The surface that the nanobody covered on its target, a DUF1127 domain-containing protein from Methylocystaceae, combined a helical face of charged and hydrophobic side chains with an arginine-rich loop near the N-terminus. All structures and binding effects described here came from computation, and none was measured.

The target sequence was: MLCTTRTPRRRVRQVSTLDAMTESLRGLRARQDCVTEDDLKREGFTSAELAAHGEEARARVRRLEHAQAH

The starting nanobody, numbered sequentially rather than by an antibody scheme, was: QVQLVESGGGLVQAGGSLRLSCAASGRTDSISAMGWFRQAPGKEREIVGAIKWRAGVTYYADSVRGRVTISRDYAQNTVYLQMNSLKPEDTAVYYCAADRRRNYRIPDDPSEYDYWGQGTQVTVSS

Structure prediction before any mutation:
Amino acid sequence: MLCTTRTPRRRVRQVSTLDAMTESLRGLRARQDCVTEDDLKREGFTSAELAAHGEEARARVRRLEHAQAH
Amino acid sequence: QVQLVESGGGLVQAGGSLRLSCAASGRTDSISAMGWFRQAPGKEREIVGAIKWRAGVTYYADSVRGRVTISRDYAQNTVYLQMNSLKPEDTAVYYCAADRRRNYRIPDDPSEYDYWGQGTQVTVSS
Repeated sequence: MLCTTRTPRRRVRQVSTLDAMTESLRGLRARQDCVTEDDLKREGFTSAELAAHGEEARARVRRLEHAQAH
Repeated sequence: QVQLVESGGGLVQAGGSLRLSCAASGRTDSISAMGWFRQAPGKEREIVGAIKWRAGVTYYADSVRGRVTISRDYAQNTVYLQMNSLKPEDTAVYYCAADRRRNYRIPDDPSEYDYWGQGTQVTVSS
């Protein structure tokens, strides 16, 4: 039987594209009001990744910012 | 075309604290991430932590998590490594490194960094 204990149990350092985009956006938002697609491309996100995750990442940042204010 | 200079190393007793600085000069507008690495005698260079230059996202190696903080000063093009609760096993030469690639994931391998400082010695006595 293939033992699952050989597979690393941690997914530490694995950051989904959406999670990474959310963190990057949050960090940039702390220093500027408008974060453009070009700002996120400078961080290393592709146009396809921005199209796939950009709306949800921005929504997550809005929710996080509201939670922090309370 | 990026020059990095570390400072702040020295001798400290176990349990003590040190703050390392890394001043960047040259074409610093192209820096994507800055990392702190260390190399103990007879060991390979290993990451301590890193910071994405613009977004400020940080990463810390498990061996130092909770004991170090990386921060940056944009006006002086300087990154800091604050180390607390130092242990003798933290004794090493500490290097600052810079990466220019556009990778949203923080690079944790020395081969991913293009520019390196000369290093600063940190010695932790028991």

In the starting model, the binder's CDR2 lay against the helices, where its Lys52 and Arg54 formed salt bridges with target Glu43 and Asp39, respectively. CDR3 reached both target Phe45 and the N-terminal loop. Each variant was made from, and compared with, the best design so far, termed the template.

A55D, in CDR2, gave a far poorer predicted binder. Binder Ala55 had rested against target Ser24 and Leu28, and with aspartate no reliable complex was modelled. A carboxylate was probably costly to bury in a snug, partly hydrophobic site.

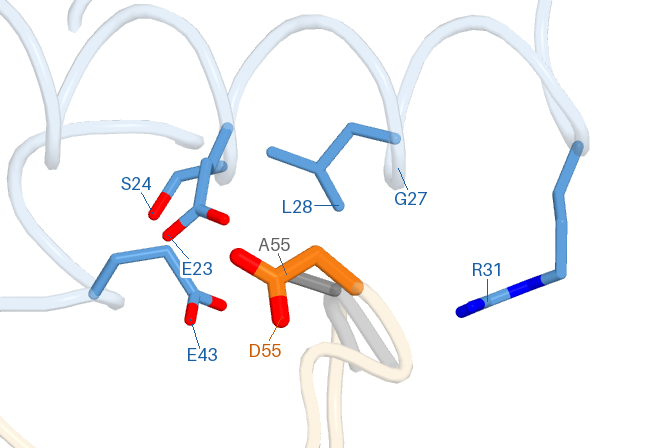
A55D laid onto the template's pose near target Ser24 and Leu28, with the old side chain in gray, the new one in orange and target residues in blue. Throughout, dashed lines are the polar contacts of just the one model drawn; only those that persist from model to model count as bonds in the text.

The nearby mutation W53V also produced a far poorer predicted binder. Binder Trp53 had no persistent target contact, so contacts did not explain why the variant lacked a dependable pose. The large ring may have supported the shape of CDR2.

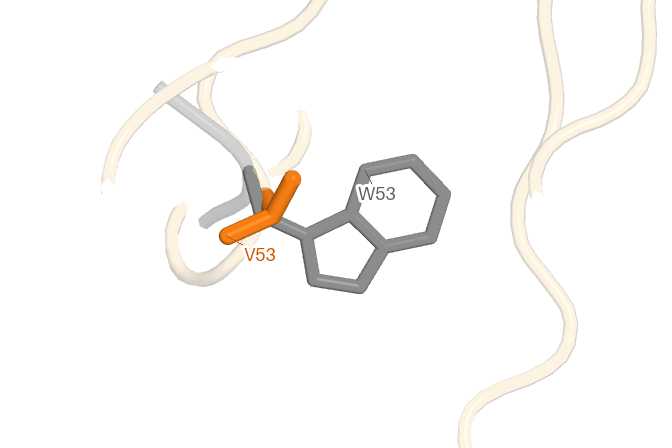
W53V, with no target residue close enough to be drawn.

With Y104S, in CDR3, the nanobody became a much poorer predicted binder. Its Tyr104 had packed against target Ala20 and Phe45, hydrogen-bonded to Thr17 and paired backbones with Glu43. The variant could not be placed with confidence, plausibly because serine offered too little nonpolar surface to this patch.

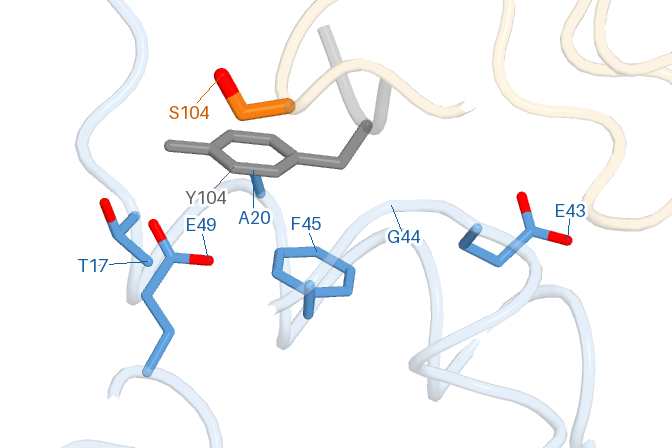
Y104S laid onto the template's pose near target Thr17, Ala20, Glu43 and Phe45.

The variant V57I/R102K/Y104F/D108N was a far poorer predicted binder. In the template, binder Val57 met target Glu23, binder Arg102 lay against target Arg42, and binder Asp108 formed a salt bridge with target Arg13. Though conservative, the mutations removed that aspartate's charge and the tyrosine hydroxyl. No convincing pose remained, and no single mutation could be blamed.

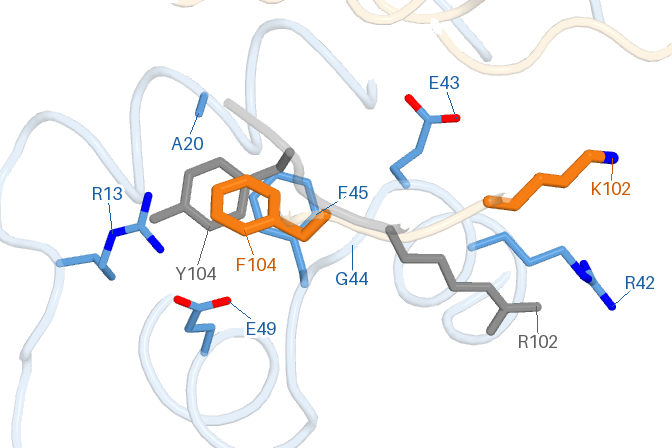
Y104F and R102K with target Ala20, Arg42, Glu43 and Phe45.

P107S, in CDR3, yielded a better predicted binder and became the template. Binder Pro107 had made no lasting contact, and serine only grazed target Val12. The binder also lost the Arg54 backbone hydrogen bond to target Arg31 and the Asp108 salt bridge to target Arg13. Contacts thus did not account for the gain, which may have reflected a freer backbone.

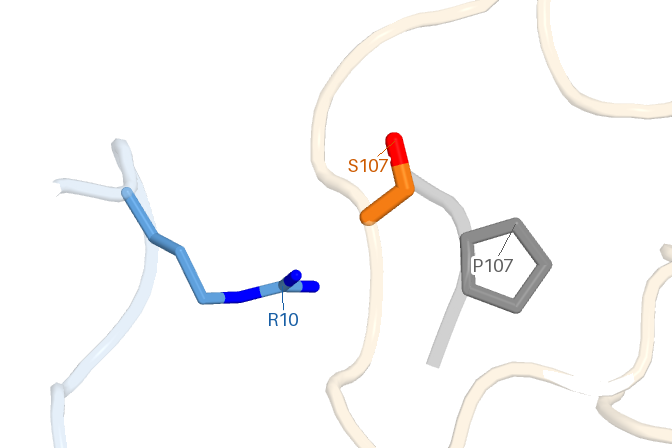
P107S beside target Arg10.

Introducing A55Y made a far poorer predicted binder. The packing of binder Ala55 against target Ser24 and Leu28 gave way to an uncertain pose, suggesting that an aromatic ring did not fit where a methyl group had.

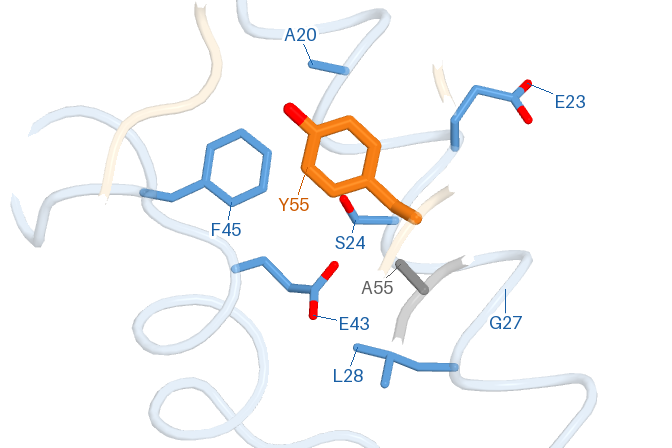
A55Y with target Glu23, Ser24, Gly27 and Leu28.

R54L/A55L/Y59F/R102F likewise resulted in a much poorer predicted binder. Binder Arg54 and Arg102 had both leaned on target Arg42, binder Tyr59 on target Arg13, and binder Ala55 on the helix. Hydrophobic replacements might have eased repulsion between the arginines, yet no reliable complex emerged. Enlarging position 55 was a plausible cause, although it was not isolated here.

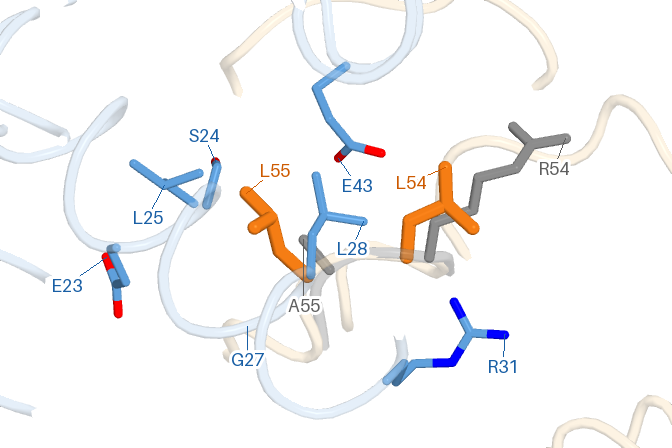
R54L and A55L laid onto the template's pose near target Ser24, Leu28 and Arg31.

The A55H variant was a far poorer predicted binder. Histidine left no well-defined binding mode where binder Ala55 had fitted against target Ser24 and Leu28. Since acidic, aromatic and polar replacements had all fared badly, size seemed the likeliest constraint.

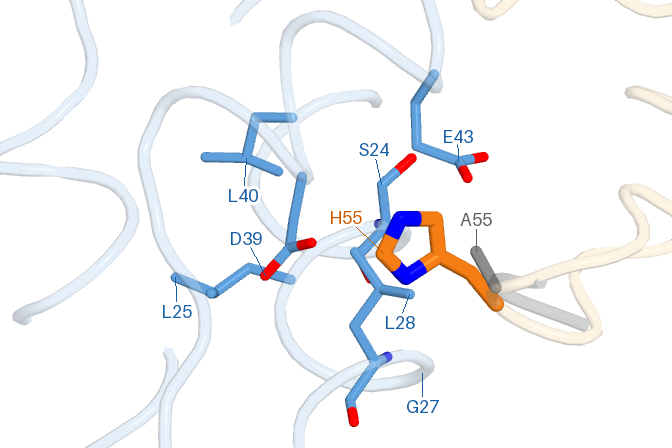
A55H with target Ser24, Leu28, Asp39 and Glu43.

R102P/N103Q/Y104P/I106P, all in CDR3, gave a better predicted binder and was carried forward. Binder Pro104 packed against target Gly44 and Phe45, giving up the tyrosine's hydrogen bonds. Binder Pro102 merely brushed target residues 41 to 44, while its neighbour Gln103 kept the asparagine's faint contacts, and Pro106 made no consistent one. Elsewhere, binder Ile47 settled against target Arg11 and Val12, binder Arg54 regained its bond to target Arg31, and binder Tyr59 left target Arg13. The prolines may have stiffened the loop in a useful shape, with a ring at 104 preserving nonpolar packing, but the gain belonged to the set.

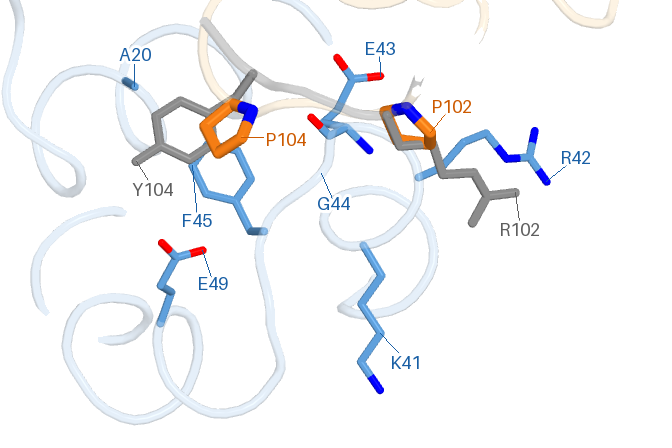
Y104P and R102P with target Arg42, Glu43, Gly44 and Phe45.

Combining R54S/Y59I/P104Q/R105V produced a far poorer predicted binder. All the replaced binder residues had touched the target: Arg54 at Arg31 and Arg42, Tyr59 at Val12, Pro104 at Gly44 and Phe45, and Arg105 at Val15 and Ser16. The variant had no trustworthy pose, and the individual effects could not be separated.

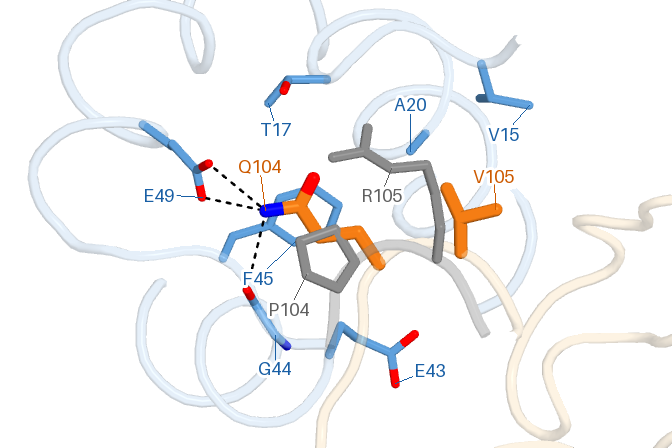
P104Q and R105V with target Val15, Ala20, Gly44 and Phe45.

R105T made a better predicted binder and entered the template. Binder Arg105 had packed against target Val15 and hydrogen-bonded to the backbone of Val15 and Ser16, whereas threonine only skimmed Val15 and Ala20. Binder Lys52 gained a hydrogen bond to target Ser24, and binder Arg54 ceased packing against target Arg42. Removing a long cationic side chain near a basic loop may have outweighed the lost bonds.

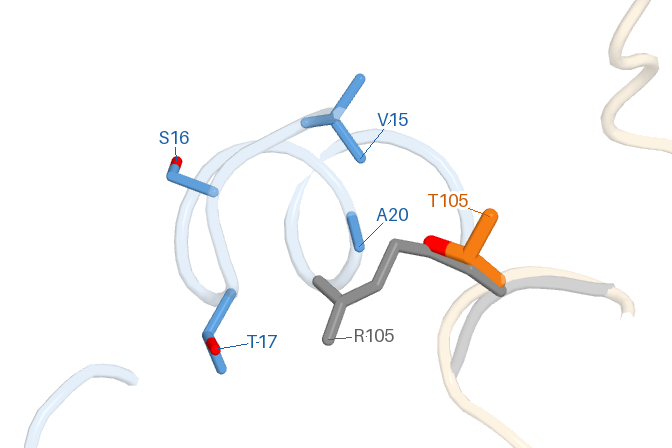
R105T with target Val15, Ser16, Thr17 and Ala20.

The variant carrying D108S was a better predicted binder and was kept. Binder Asp108 had by now only glancing contact with target Arg10, Arg11 and Val12. Serine paired backbones with Arg10, hydrogen-bonded to the Arg11 backbone and packed against Arg11 and Val12. Binder Gln103 and the Thr105 backbone also gained hydrogen bonds to target Arg11, and binder Pro106 paired backbones with target Val12, although binder Ile47 lost its packing against target Arg11. A small neutral residue apparently let the main chains approach, which seemed to matter more than an opposing charge.

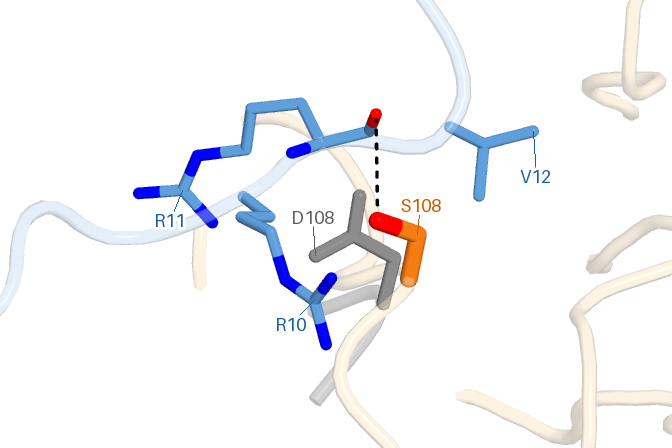
D108S with target Arg10, Arg11 and Val12.

K52H, in CDR2, led to a far poorer predicted binder. Binder Lys52 had formed a salt bridge with target Glu43 and hydrogen bonds to its backbone and to target Ser24. Histidine still packed against Glu43 and hydrogen-bonded to it, but lost the salt bridge and the link to Ser24. New contacts, including binder Ala55 with target Gly27, did not compensate, suggesting that lysine's reach and charge mattered.

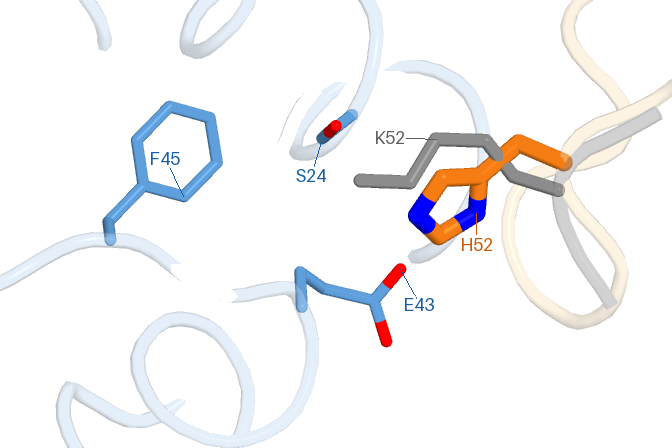
K52H with target Ser24, Glu43 and Phe45.

With Y59W/Q103E/P106E/P110E, the design was a much poorer predicted binder. Binder Tyr59 and Pro106 had engaged target Val12, and binder Gln103 had hydrogen-bonded to target Arg9 and Arg11, while binder Pro110 had no stable contact. Glutamates might seem suited to the arginine-rich loop, but no credible pose was found. The bulkier tryptophan, the lost prolines or the clustered charges could each have been responsible.

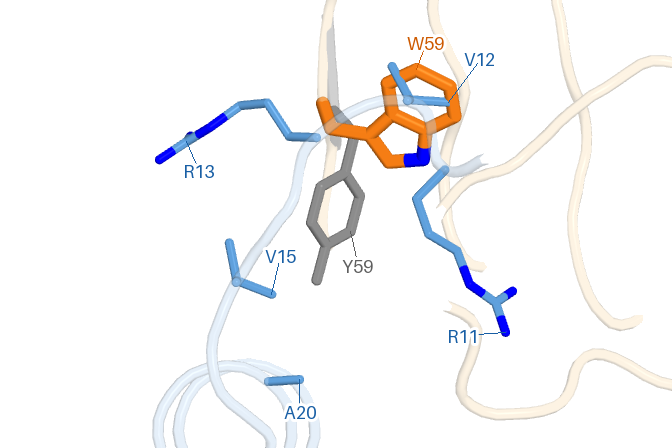
Y59W laid onto the template's pose near target Val12, Arg13 and Val15.

S108Q gave a poorer predicted binder. Unlike serine, binder Gln108 made only slight contact with target Val12, and the hydrogen bonds from binder residues 103, 105 and 106 to target Arg11 and Val12 disappeared. This largely undid the contacts gained with D108S, supporting the inference that a small side chain was needed.

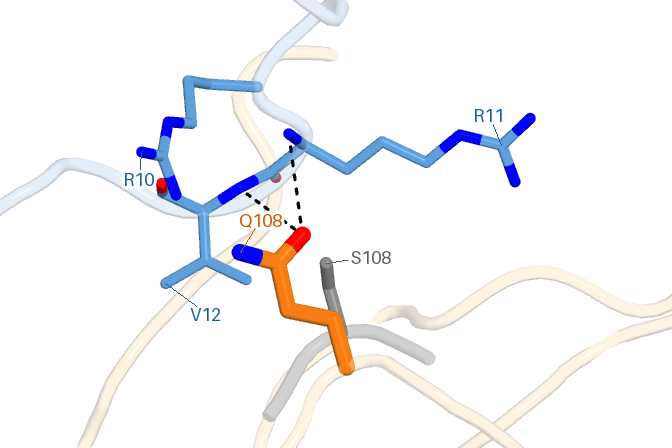
S108Q with target Arg10, Arg11 and Val12.

The R54Y variant was about as good a predicted binder as the template and was not adopted. Binder Arg54 had formed a salt bridge with target Asp39 while lying near the like charge of target Arg42. Tyrosine instead packed against Arg42 and made a backbone hydrogen bond to target Arg31. The lost attraction was perhaps offset by these contacts and by reduced repulsion.

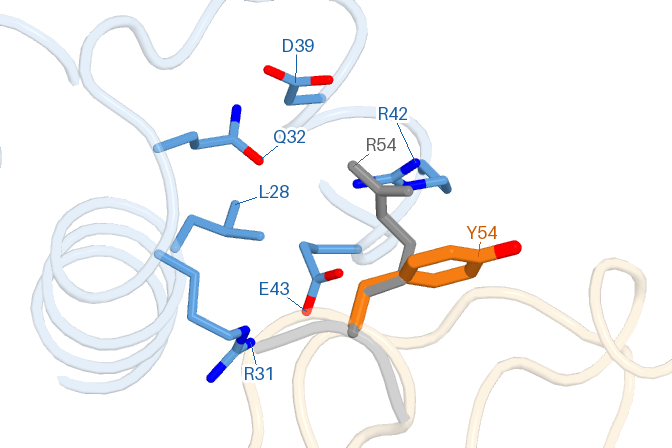
R54Y with target Arg31, Asp39 and Arg42.

V57F, in CDR2, produced a far poorer predicted binder. Phenylalanine rested against target Glu23 as valine had, but binder Ile47, Lys52 and Gln103 lost contacts with target Val12, Ser24 and Arg11, respectively. The larger ring may have shifted the partners enough to disturb distant parts of the interface.

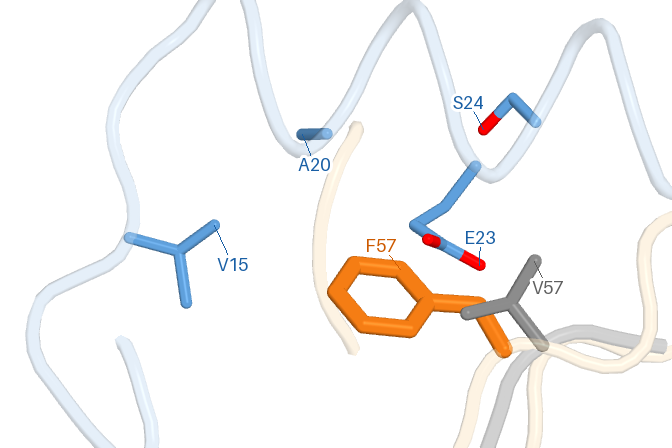
V57F with target Ala20, Glu23 and Ser24.

The mutation Y59Q left the nanobody a much poorer predicted binder. Its Tyr59 had packed against target Val12, whereas glutamine found no steady partner. Binder Lys52 lost its bond to target Ser24 and its packing against Glu43, and binder Gln103 lost its bond to target Arg11. The ring probably gave the target loop a support that a flexible amide could not.

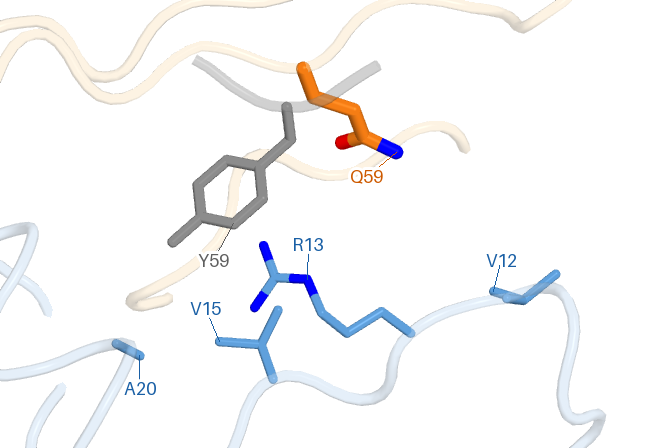
Y59Q with target Val12, Arg13 and Val15.

S107T made neither a clearly better nor a clearly poorer predicted binder, and the template was retained. Both serine and threonine hydrogen-bonded to the backbone of target Arg10, so the added methyl group appeared to matter little.

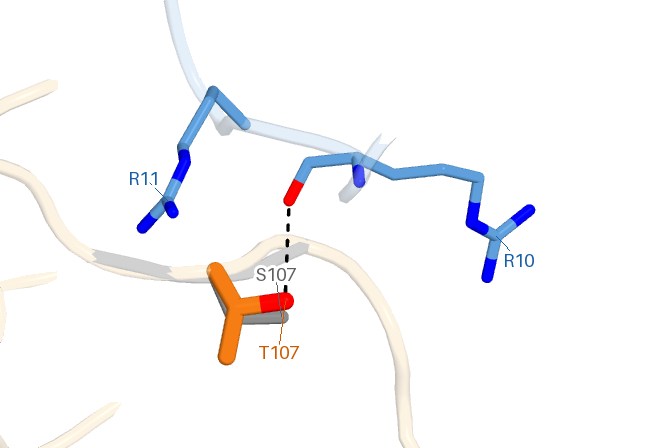
S107T with target Arg10 and Arg11.

The best design overall was the template established by D108S. It carried R102P/N103Q/Y104P/R105T/I106P/P107S/D108S, all in CDR3, and was a far better predicted binder than the starting nanobody, with a confidently modelled interface.

Its sequence was: QVQLVESGGGLVQAGGSLRLSCAASGRTDSISAMGWFRQAPGKEREIVGAIKWRAGVTYYADSVRGRVTISRDYAQNTVYLQMNSLKPEDTAVYYCAADRRPQPTPSSDPSEYDYWGQGTQVTVSS

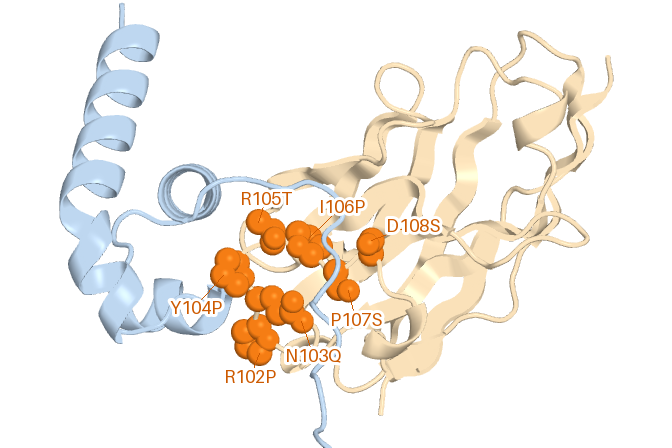
The whole final complex, with the target in pale blue, the binder in pale orange and the side chains that differ from the start as orange spheres.

Against the target's helices, the predictions favored a long cationic lysine at binder position 52 to reach target Glu43 and Ser24, a tiny alanine at 55 against target Ser24 and Leu28, and a compact valine at 57 beside target Glu23. Binder Trp53 was worth keeping despite its lack of steady contact, whereas position 54 accepted arginine or tyrosine. Target Val12 was supported by binder Ile47 and the aromatic Tyr59, and target Phe45 by a ring at binder position 104, ultimately proline within a proline-rich CDR3.

Along the arginine-rich loop, the predictions favored neutral binder residues and main-chain hydrogen bonding: glutamine at 103, threonine at 105, proline at 106, serine or threonine at 107, and serine at 108. They argued against added bulk at 55, 57 or 108, against giving up the lysine at 52 or the tyrosine at 59, and against assuming that a basic target loop is best met with acidic side chains.